# Fitting a nanobody to a winged helix-turn-helix protein

How does a binder grip a surface where greasy side chains, charged groups and exposed backbone lie close together? Burying hydrocarbon is favorable, but every polar group stripped of water needs a new partner. That is the problem posed by our target, a winged helix-turn-helix domain-containing protein from Acinetobacter.

Target sequence: MDHSHIAAFQRFIAVIKAVANLPVATVKEVRNSAIPNLSCRQVQIYLKNLVETGYLRAVGNGSSEYRYYLTEQSKQLFNVTGEQS

Starting nanobody: QWQLVESGGGLVQAGGSLRLSCTASGFTFSNYFMGWYRQTAGNEREWVAAITTGGSTYIADSVKGRFTISRDNAKNTVYLQMNSLKPEDTAVYYCAAKDASFRTLAESDYYWGQGTPVTVSS

Structure prediction before any mutation:
């Protein structure tokens, strides 16, 4: 396993965590929170891949900023069960 | 039972100002991110502003420079200061609370107020 796959994995995890913890998860806010050394264009690639693979969902209509949310698939990664307590 | 109650909406001339308030009860306000959203008939709800538990603020590009958000944890209240209002700011404004944990997956899971209408006349 080479270092580049681990770095990409770490960036995907950081993006998912940022979406979970931000009050609003736009491209700019995810970049600033998760991977500020990358451009917004680069962060959009991570977000797009996560939407296409079902880990995130995008809300917007092109006339307002898109917002990103976790899906049940992402919830399973973090094993979120808060309603049971 | 939790409750969010917005106030401060109304009719205002373009160029004017309004301050919206949203008072919370029934949950630990200081543990929630707070936000303002707005909606016009037939359109999707649009995010306007948000503030973290620690007081960091986030403003949508469409209102940046005109709107600010603040919170007062002692009063369980979040505010939206709206300056230099334009007719396109006309909407119903909603207060929302997002648990700062991973438990909230979608906007439908937020606590939502009933909304306060704002009309900006030309």
């Amino acid at each position: 396993m080479d270092h580049s796959h681990i770095a990409a994995f770490q960036r995907f995890i950081a993006v998912i965590k940022a979406v979970a913890n931000l009050p609003v998860a736009t491209v700019k806010e995810v970049r600033n929170s998760a991977i500020p050394n990358l451009s917004c264009r680069q962060v959009q690639i991570y977000l797009k891949n996560l939407v296409e693979t079902g880990y995130l969902r995008a809300v917007g209509n092109g006339s307002s900023e898109y917002r990103y949310y976790l899906t049940e698939q992402s919830k399973q990664l973090f094993n979120v069960t808060g309603e049971q307590s | 039972q939790w409750q969010l109650v917005e106030s401060g909406g109304g009719l205002v001339q373009a160029g004017g100002s309004l301050r919206l308030s949203c008072t919370a009860s029934g949950f630990t306000f200081s543990n929630y991110f707070m936000g303002w959203y707005r909606q016009t008939a037939g359109n999707e709800r649009e995010w306007v502003a948000a503030i973290t538990t620690g007081g960091s603020t986030y403003i949508a590009d469409s209102v940046k420079g005109r709107f600010t958000i603040s919170r007062d944890n002692a009063k369980n209240t979040v505010y939206l200061q709206m300056n230099s209002l334009k007719p396109e700011d006309t909407a119903v404004y909603y207060c929302a609370a997002k648990d700062a944990s991973f438990r909230t997956l979608a906007e439908s899971d937020y606590y939502w107020g009933q909304g306060t209408p704002v009309t900006v006349s030309s």

Every structure and outcome here is computed rather than measured, by comparing predicted interfaces. Numbering runs sequentially along each chain, without an antibody scheme. Each mutant is made from, and compared with, the best design so far, called the baseline. Replacements are always in the binder.

## CDR1, CDR2 and CDR3

Q: Compare the Phe33→Leu, Tyr58→Phe mutant with the baseline: which is predicted to bind more tightly?

A: The baseline, by a wide predicted margin. Its Phe33 rests against target Asn21, Leu22 and Pro23, and its Tyr58 against target Pro23, Val24 and Glu29. The mutant gives up a ring and a hydroxyl and cannot be placed reliably. Either loss could be responsible.

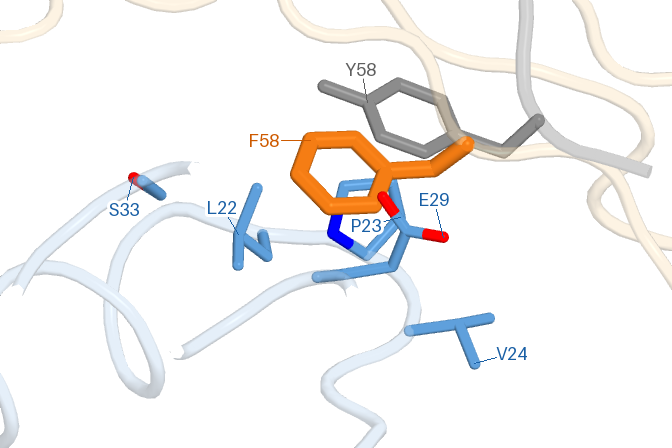
Tyr58→Phe, with the old side chain gray, the new one orange, and target residues, including Pro23, Val24 and Glu29, blue. Only one of the repeated predictions is pictured each time, with dashes for its possible hydrogen bonds; the discussion ignores those that don't recur across predictions.

Q: What is the predicted binding consequence of Leu105→Tyr with Tyr110→His?

A: Improvement. In CDR3, Leu105 lies against target Leu70 and Lys75. Tyrosine instead meets target Leu70 and Thr71, and its backbone hydrogen-bonds to target Arg57. His110 only grazes target Tyr69, which Tyr110 leans on. The contacts point toward position 105, but neither replacement is isolated. Both enter the baseline.

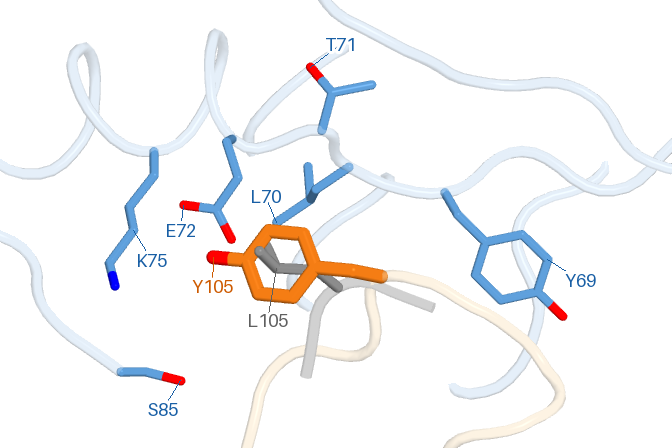
Leu105→Tyr beside target Leu70, Thr71 and Lys75.

Q: Would dropping Tyr105→Trp with His110→Ala from the panel mean missing a better predicted binder?

A: No, drop it; predicted binding declines. No dependable complex emerges, so the fate of Tyr105's contacts with target Arg57, Leu70 and Thr71 is unknown. Since His110 hardly touches the target, the bulky indole is the likelier cause, though unproven.

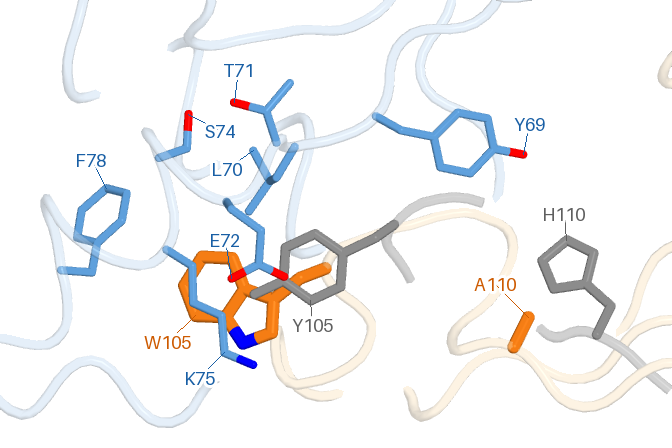
Tyr105→Trp and His110→Ala near target Tyr69, Leu70 and Lys75.

Q: Does Phe33→Val with Thr52→Trp bring about stronger modelled binding?

A: No, modelled binding weakens greatly. Phe33 in CDR1 and Thr52 in CDR2 both touch target Pro23. Shrinking one while enlarging the other may spoil the fit around that rigid ring, but the mutant's placement is too uncertain to tell.

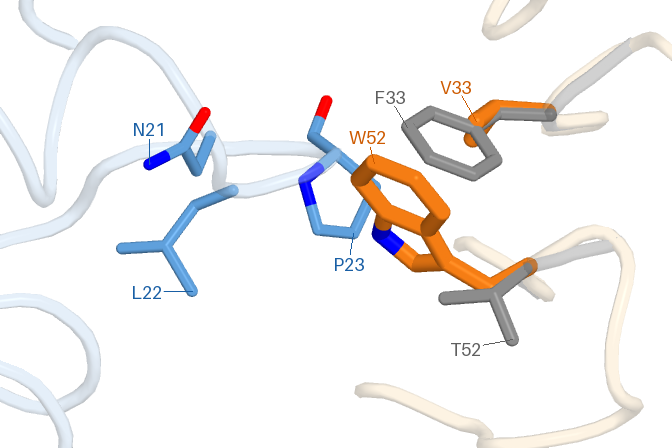
Phe33→Val and Thr52→Trp, overlaid on the earlier pose, with target Asn21, Leu22 and Pro23.

Q: Is Tyr58→Trp with Glu107→Tyr expected to compromise binding?

A: Yes, predicted binding is badly compromised. Tyr58 touches target Pro23 and Glu29, while Glu107 forms a salt bridge with target Arg67 and a hydrogen bond with target Tyr69. Neutral tyrosine cannot supply that salt bridge, though without a trustworthy structure we cannot divide the blame.

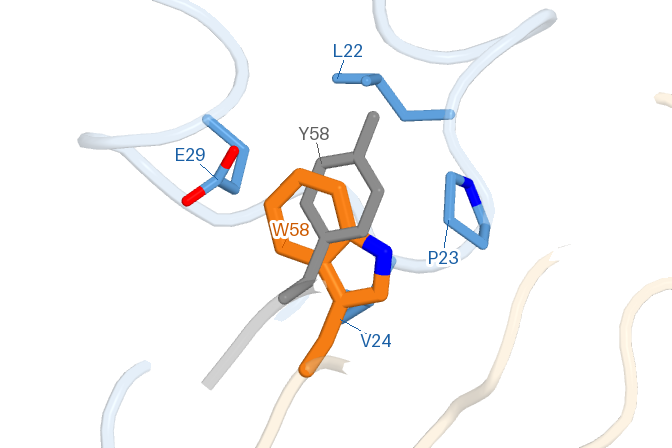
Tyr58→Trp beside target Pro23, Val24 and Glu29.

Q: What is your view: is Tyr105→Val predicted to make the binder stick better?

A: No, it makes predicted binding worse. Valine still reaches target Leu70 and Thr71, but the backbone hydrogen bond to target Arg57 disappears, as does one between binder Asp61 and target Glu65. A short, branched side chain may seat the loop differently.

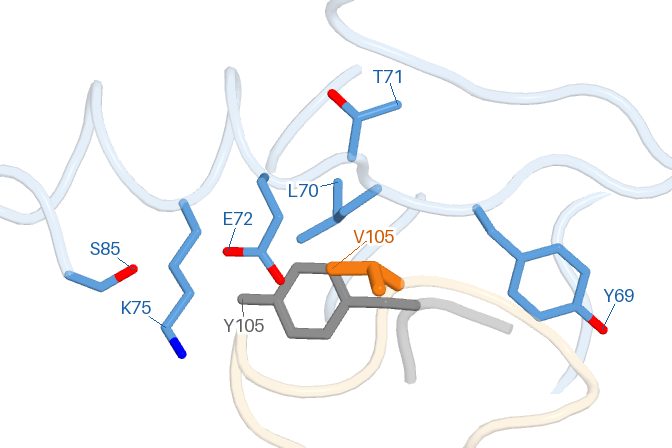
Tyr105→Val beside target Leu70 and Thr71.

Q: Which is expected to hold the target more tightly, the baseline or Tyr58→Phe with Arg103→Leu?

A: The baseline is expected to, by far. Its Arg103 lies along target Ala20, Leu70 and Phe78 and hydrogen-bonds to target Ser85 and the backbone of target Gln84. Leucine's side chain cannot make such bonds, and Phe58 lacks tyrosine's hydroxyl. The mutant finds no convincing orientation, leaving both under suspicion.

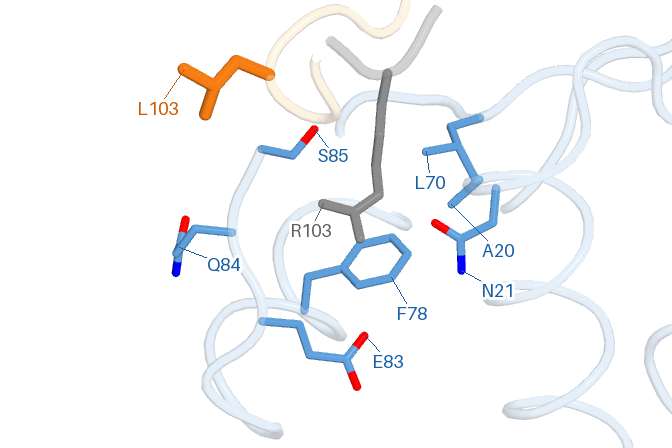
Arg103→Leu, overlaid on the earlier pose, near target Ala20, Leu70 and Phe78.

Q: What verdict describes the computed effect of Tyr58→Trp alone?

A: Decline, and a steep one in computed binding. This replacement is enough to leave the complex unresolved. Tyr58 fits against target Pro23 and Glu29, and a larger ring system without the hydroxyl apparently cannot stand in for it.

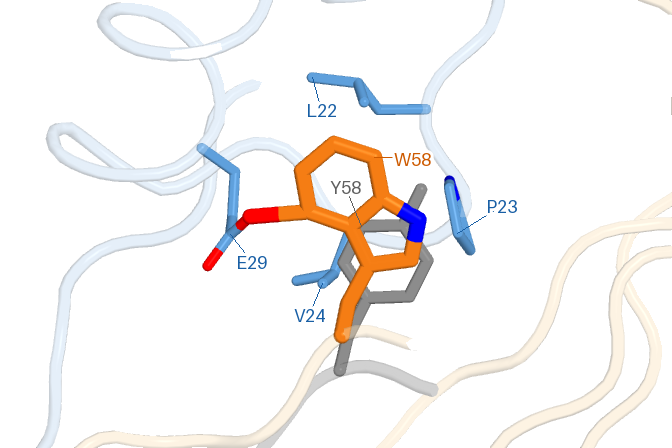
Tyr58→Trp with target Leu22, Pro23, Val24 and Glu29.

## CDR3 and the target's strands

Q: Suppose we leave out Ala106→Tyr. Do we miss a better predicted binder?

A: Yes, keep it; it is predicted to bind far better. Alanine scarcely reaches target Arg57 and Tyr69, whereas tyrosine lies against that arginine and hydrogen-bonds to it. An aromatic ring with a polar tip plausibly suits arginine's flat, charged end. Tyr106 joins the baseline.

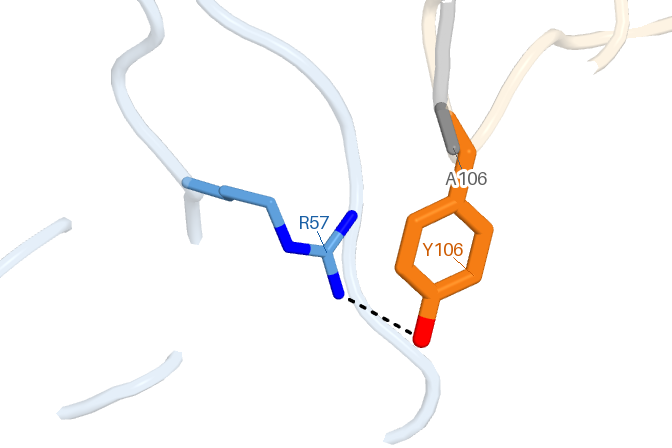
Ala106→Tyr beside target Arg57.

Q: Does Tyr105→Leu with Glu107→Tyr give stronger predicted binding than this baseline?

A: No, predicted binding falls sharply. Tyr105 contacts target Arg57, Leu70, Thr71 and Lys75, and Glu107 holds target Arg67 and Tyr69. Two neighboring footholds change at once, and no reliable structure shows which matters more.

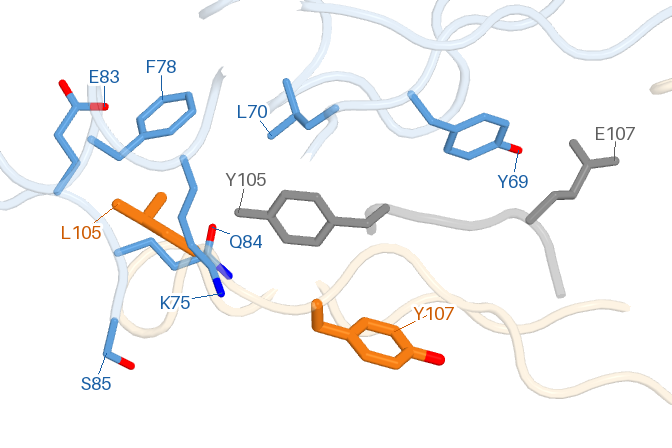
The Tyr105→Leu, Glu107→Tyr mutant, overlaid on the earlier pose, near target Tyr69, Leu70 and Lys75.

Q: Tell me, does Tyr105→Ile compromise modelled binding?

A: Yes, modelled binding suffers. Yet isoleucine keeps the backbone bond to target Arg57, still touches target Leu70, Thr71 and Lys75, and adds target Glu72. The contacts do not explain this result.

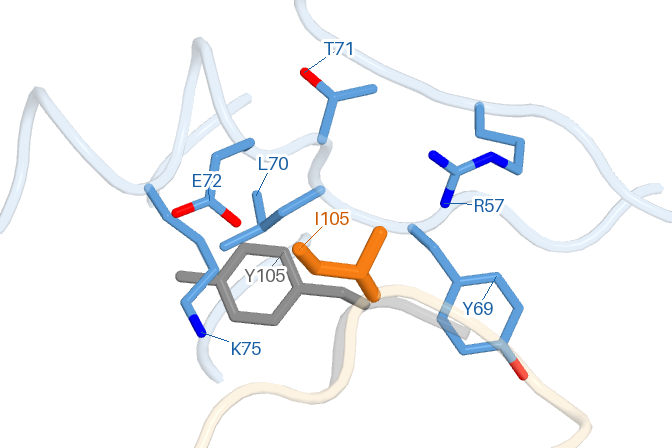
Tyr105→Ile among target Arg57, Leu70, Thr71, Glu72 and Lys75.

Q: Would you expect Arg103→Phe with Tyr105→Arg to make the binder stick better?

A: No, predicted binding is much worse. Phe103 touches target Leu70 and Lys75 but forfeits the salt bridge that Arg103 now makes with target Glu83. Arg105 keeps the backbone bond, loses tyrosine's packing, and brings positive charge close to target Arg57. Repulsion there is a reasonable suspect.

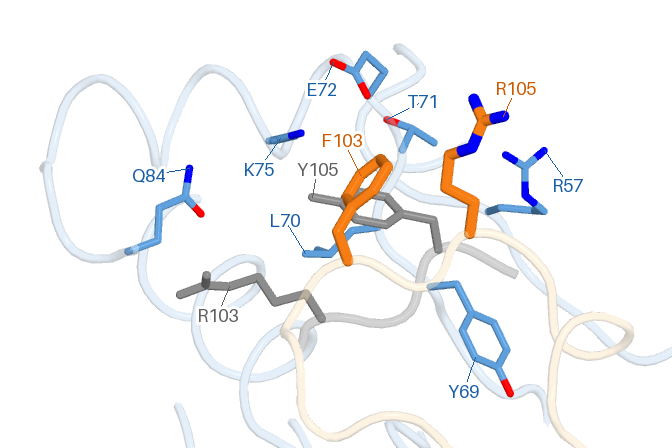
Arg103→Phe and Tyr105→Arg near target Arg57, Leu70 and Lys75.

Q: Set Ser101→Gly with Glu107→Tyr against the baseline: which is computed to bind more tightly?

A: The baseline, with a large computed lead. Ser101 has no lasting target contact, so losing Glu107's salt bridge to target Arg67 is the simpler explanation. Still, glycine could loosen the loop, and the mutant's position on the target is uncertain.

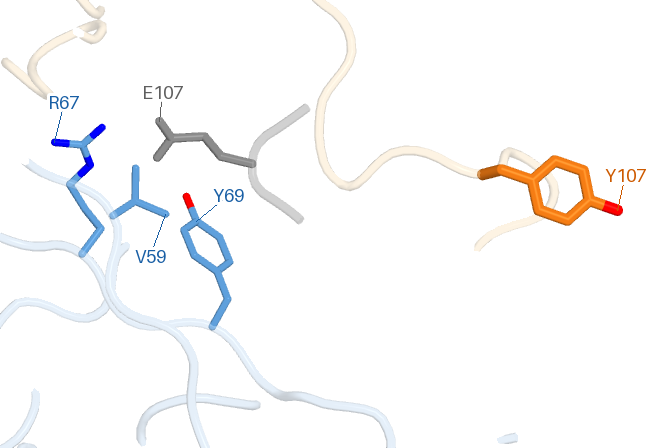
Glu107→Tyr, overlaid on the earlier pose, with target Val59, Arg67 and Tyr69.

## The CDR loops around target Ala20, Pro23 and Leu70

Q: What change in predicted binding follows Ser101→Ala with Arg103→Thr?

A: None, or nearly so. Neither serine nor alanine at 101 holds the target. Thr103 keeps contact with target Leu70 but gives up target Ala20, Phe78 and Gln84 and the salt bridge to target Glu83. Those interactions therefore seem dispensable here. The baseline stands.

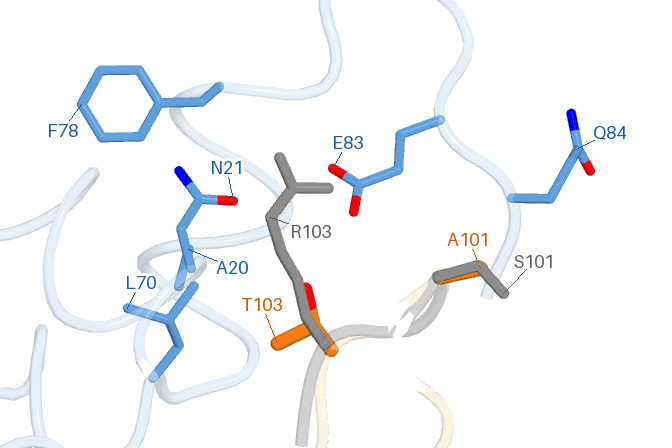
Ser101→Ala and Arg103→Thr near target Ala20, Leu70 and Glu83.

Q: If we discard Phe33→Val with Tyr105→Leu, do we lose a better predicted binder?

A: No, let it go; predicted binding drops greatly. Val33 still touches target Pro23, but the binder shifts. Of tyrosine's partners, Leu105 retains only target Lys75, and Arg103 leaves target Ala20 and Leu70. One or both of the lost rings may help set the binder's orientation.

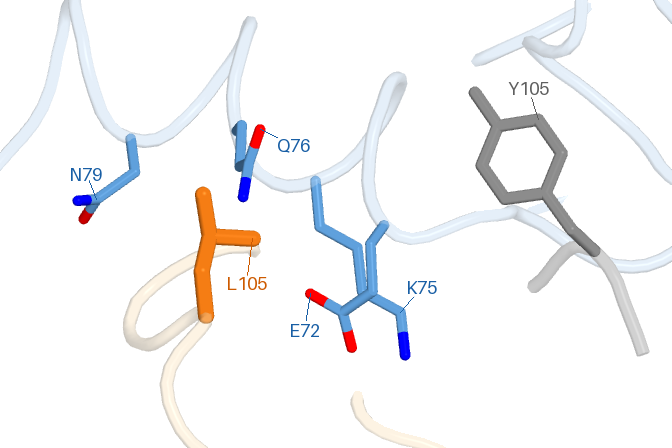
Tyr105→Leu, with the old binder overlaid on the new pose, near target Glu72, Lys75 and Gln76.

Q: Does Lys98→Asn with Tyr105→Val strengthen computed binding?

A: No, computed binding becomes far weaker. Lys98 only brushes target Ala20, Leu22 and Pro23, and valine at 105 is unfavorable in an earlier baseline. Losing the lysine may add harm, but there is no credible complex to inspect.

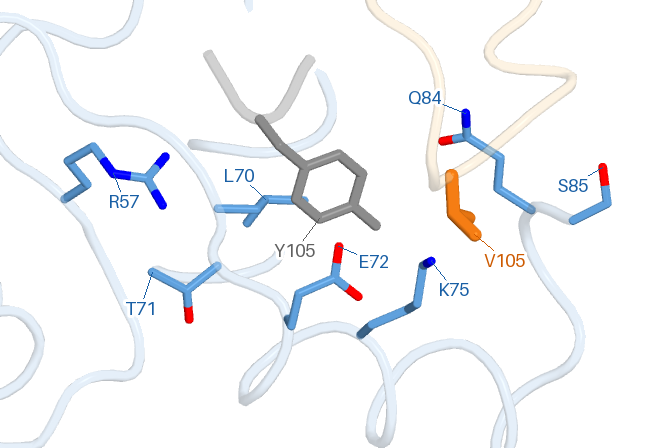
Tyr105→Val, overlaid on the earlier pose, near target Arg57, Leu70 and Thr71.

Q: Is predicted binding compromised by Tyr105→Asn with Tyr106→Arg?

A: Yes, the predicted loss is severe. Asn105 hydrogen-bonds to the backbone of target Val19 and Leu70, and Arg106 forms a salt bridge with target Glu72. However, both positions let go of target Arg57, and framework Trp47 loses target Arg67. The new polar bonds apparently do not repay what is surrendered.

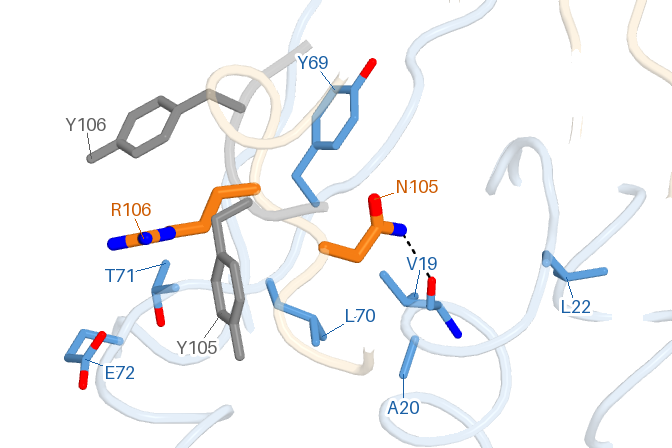
Tyr105→Asn and Tyr106→Arg near target Val19, Leu70 and Glu72.

Q: What do you think: is Arg103→Phe with Thr104→Asn predicted to make the binder stick better?

A: Yes, it improves predicted binding. Thr104 simply rests on target Tyr69. Asn104 keeps that contact, bonds through its side chain to the backbone of target Val19 and Leu22, and pairs backbone to backbone with target Ala20 and Leu70. Phe103 lacks arginine's salt bridge but settles against target Ala20, Asn21, Leu70 and Ser85. Tyr106 still touches target Arg57, although their hydrogen bond is lost.

Asparagine plausibly ties two target segments together, but its share is not isolated. Both replacements are carried forward.

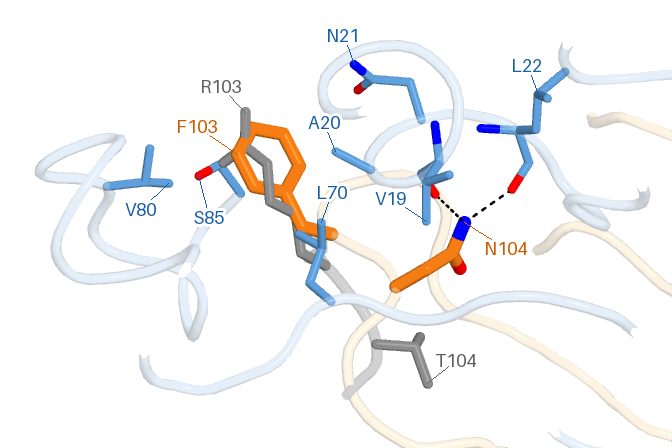
Arg103→Phe and Thr104→Asn among target Val19, Ala20, Leu22 and Leu70.

## The whole interface

The best design overall carries Arg103→Phe, Thr104→Asn, Leu105→Tyr, Ala106→Tyr and Tyr110→His, and is predicted to bind far better than the starting nanobody.

Final sequence: QWQLVESGGGLVQAGGSLRLSCTASGFTFSNYFMGWYRQTAGNEREWVAAITTGGSTYIADSVKGRFTISRDNAKNTVYLQMNSLKPEDTAVYYCAAKDASFFNYYESDHYWGQGTPVTVSS

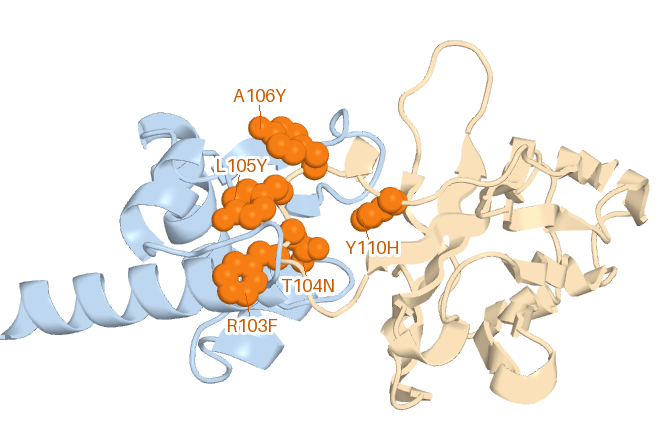
The final complex, with the target pale blue, the binder pale orange, and side chains that differ from the start as orange spheres.

What does this target want? The predictions favor a CDR3 that combines aromatic packing with hydrogen bonds to the target's backbone. The clearest evidence is for tyrosine at binder position 106, against target Arg57, and tyrosine at 105, against target Leu70, Thr71 and Lys75, where it outranks both valine and isoleucine. Binder Phe103 and Asn104 are favored as a pair, between target Ala20 and Leu70. Glutamate at 107 appears to suit target Arg67 and Tyr69, although it is never replaced alone.

Around target Pro23, the predictions favor keeping binder Phe33, Thr52 and Tyr58, of which only the last is tested singly. They argue against tryptophan at 58 and β-branched side chains at 105. Less certainly, because the evidence comes from paired replacements, they also discourage smaller aliphatic residues at 33, phenylalanine at 58, arginine at 105 or 106, and trading the negative charge at 107 for a tyrosine ring.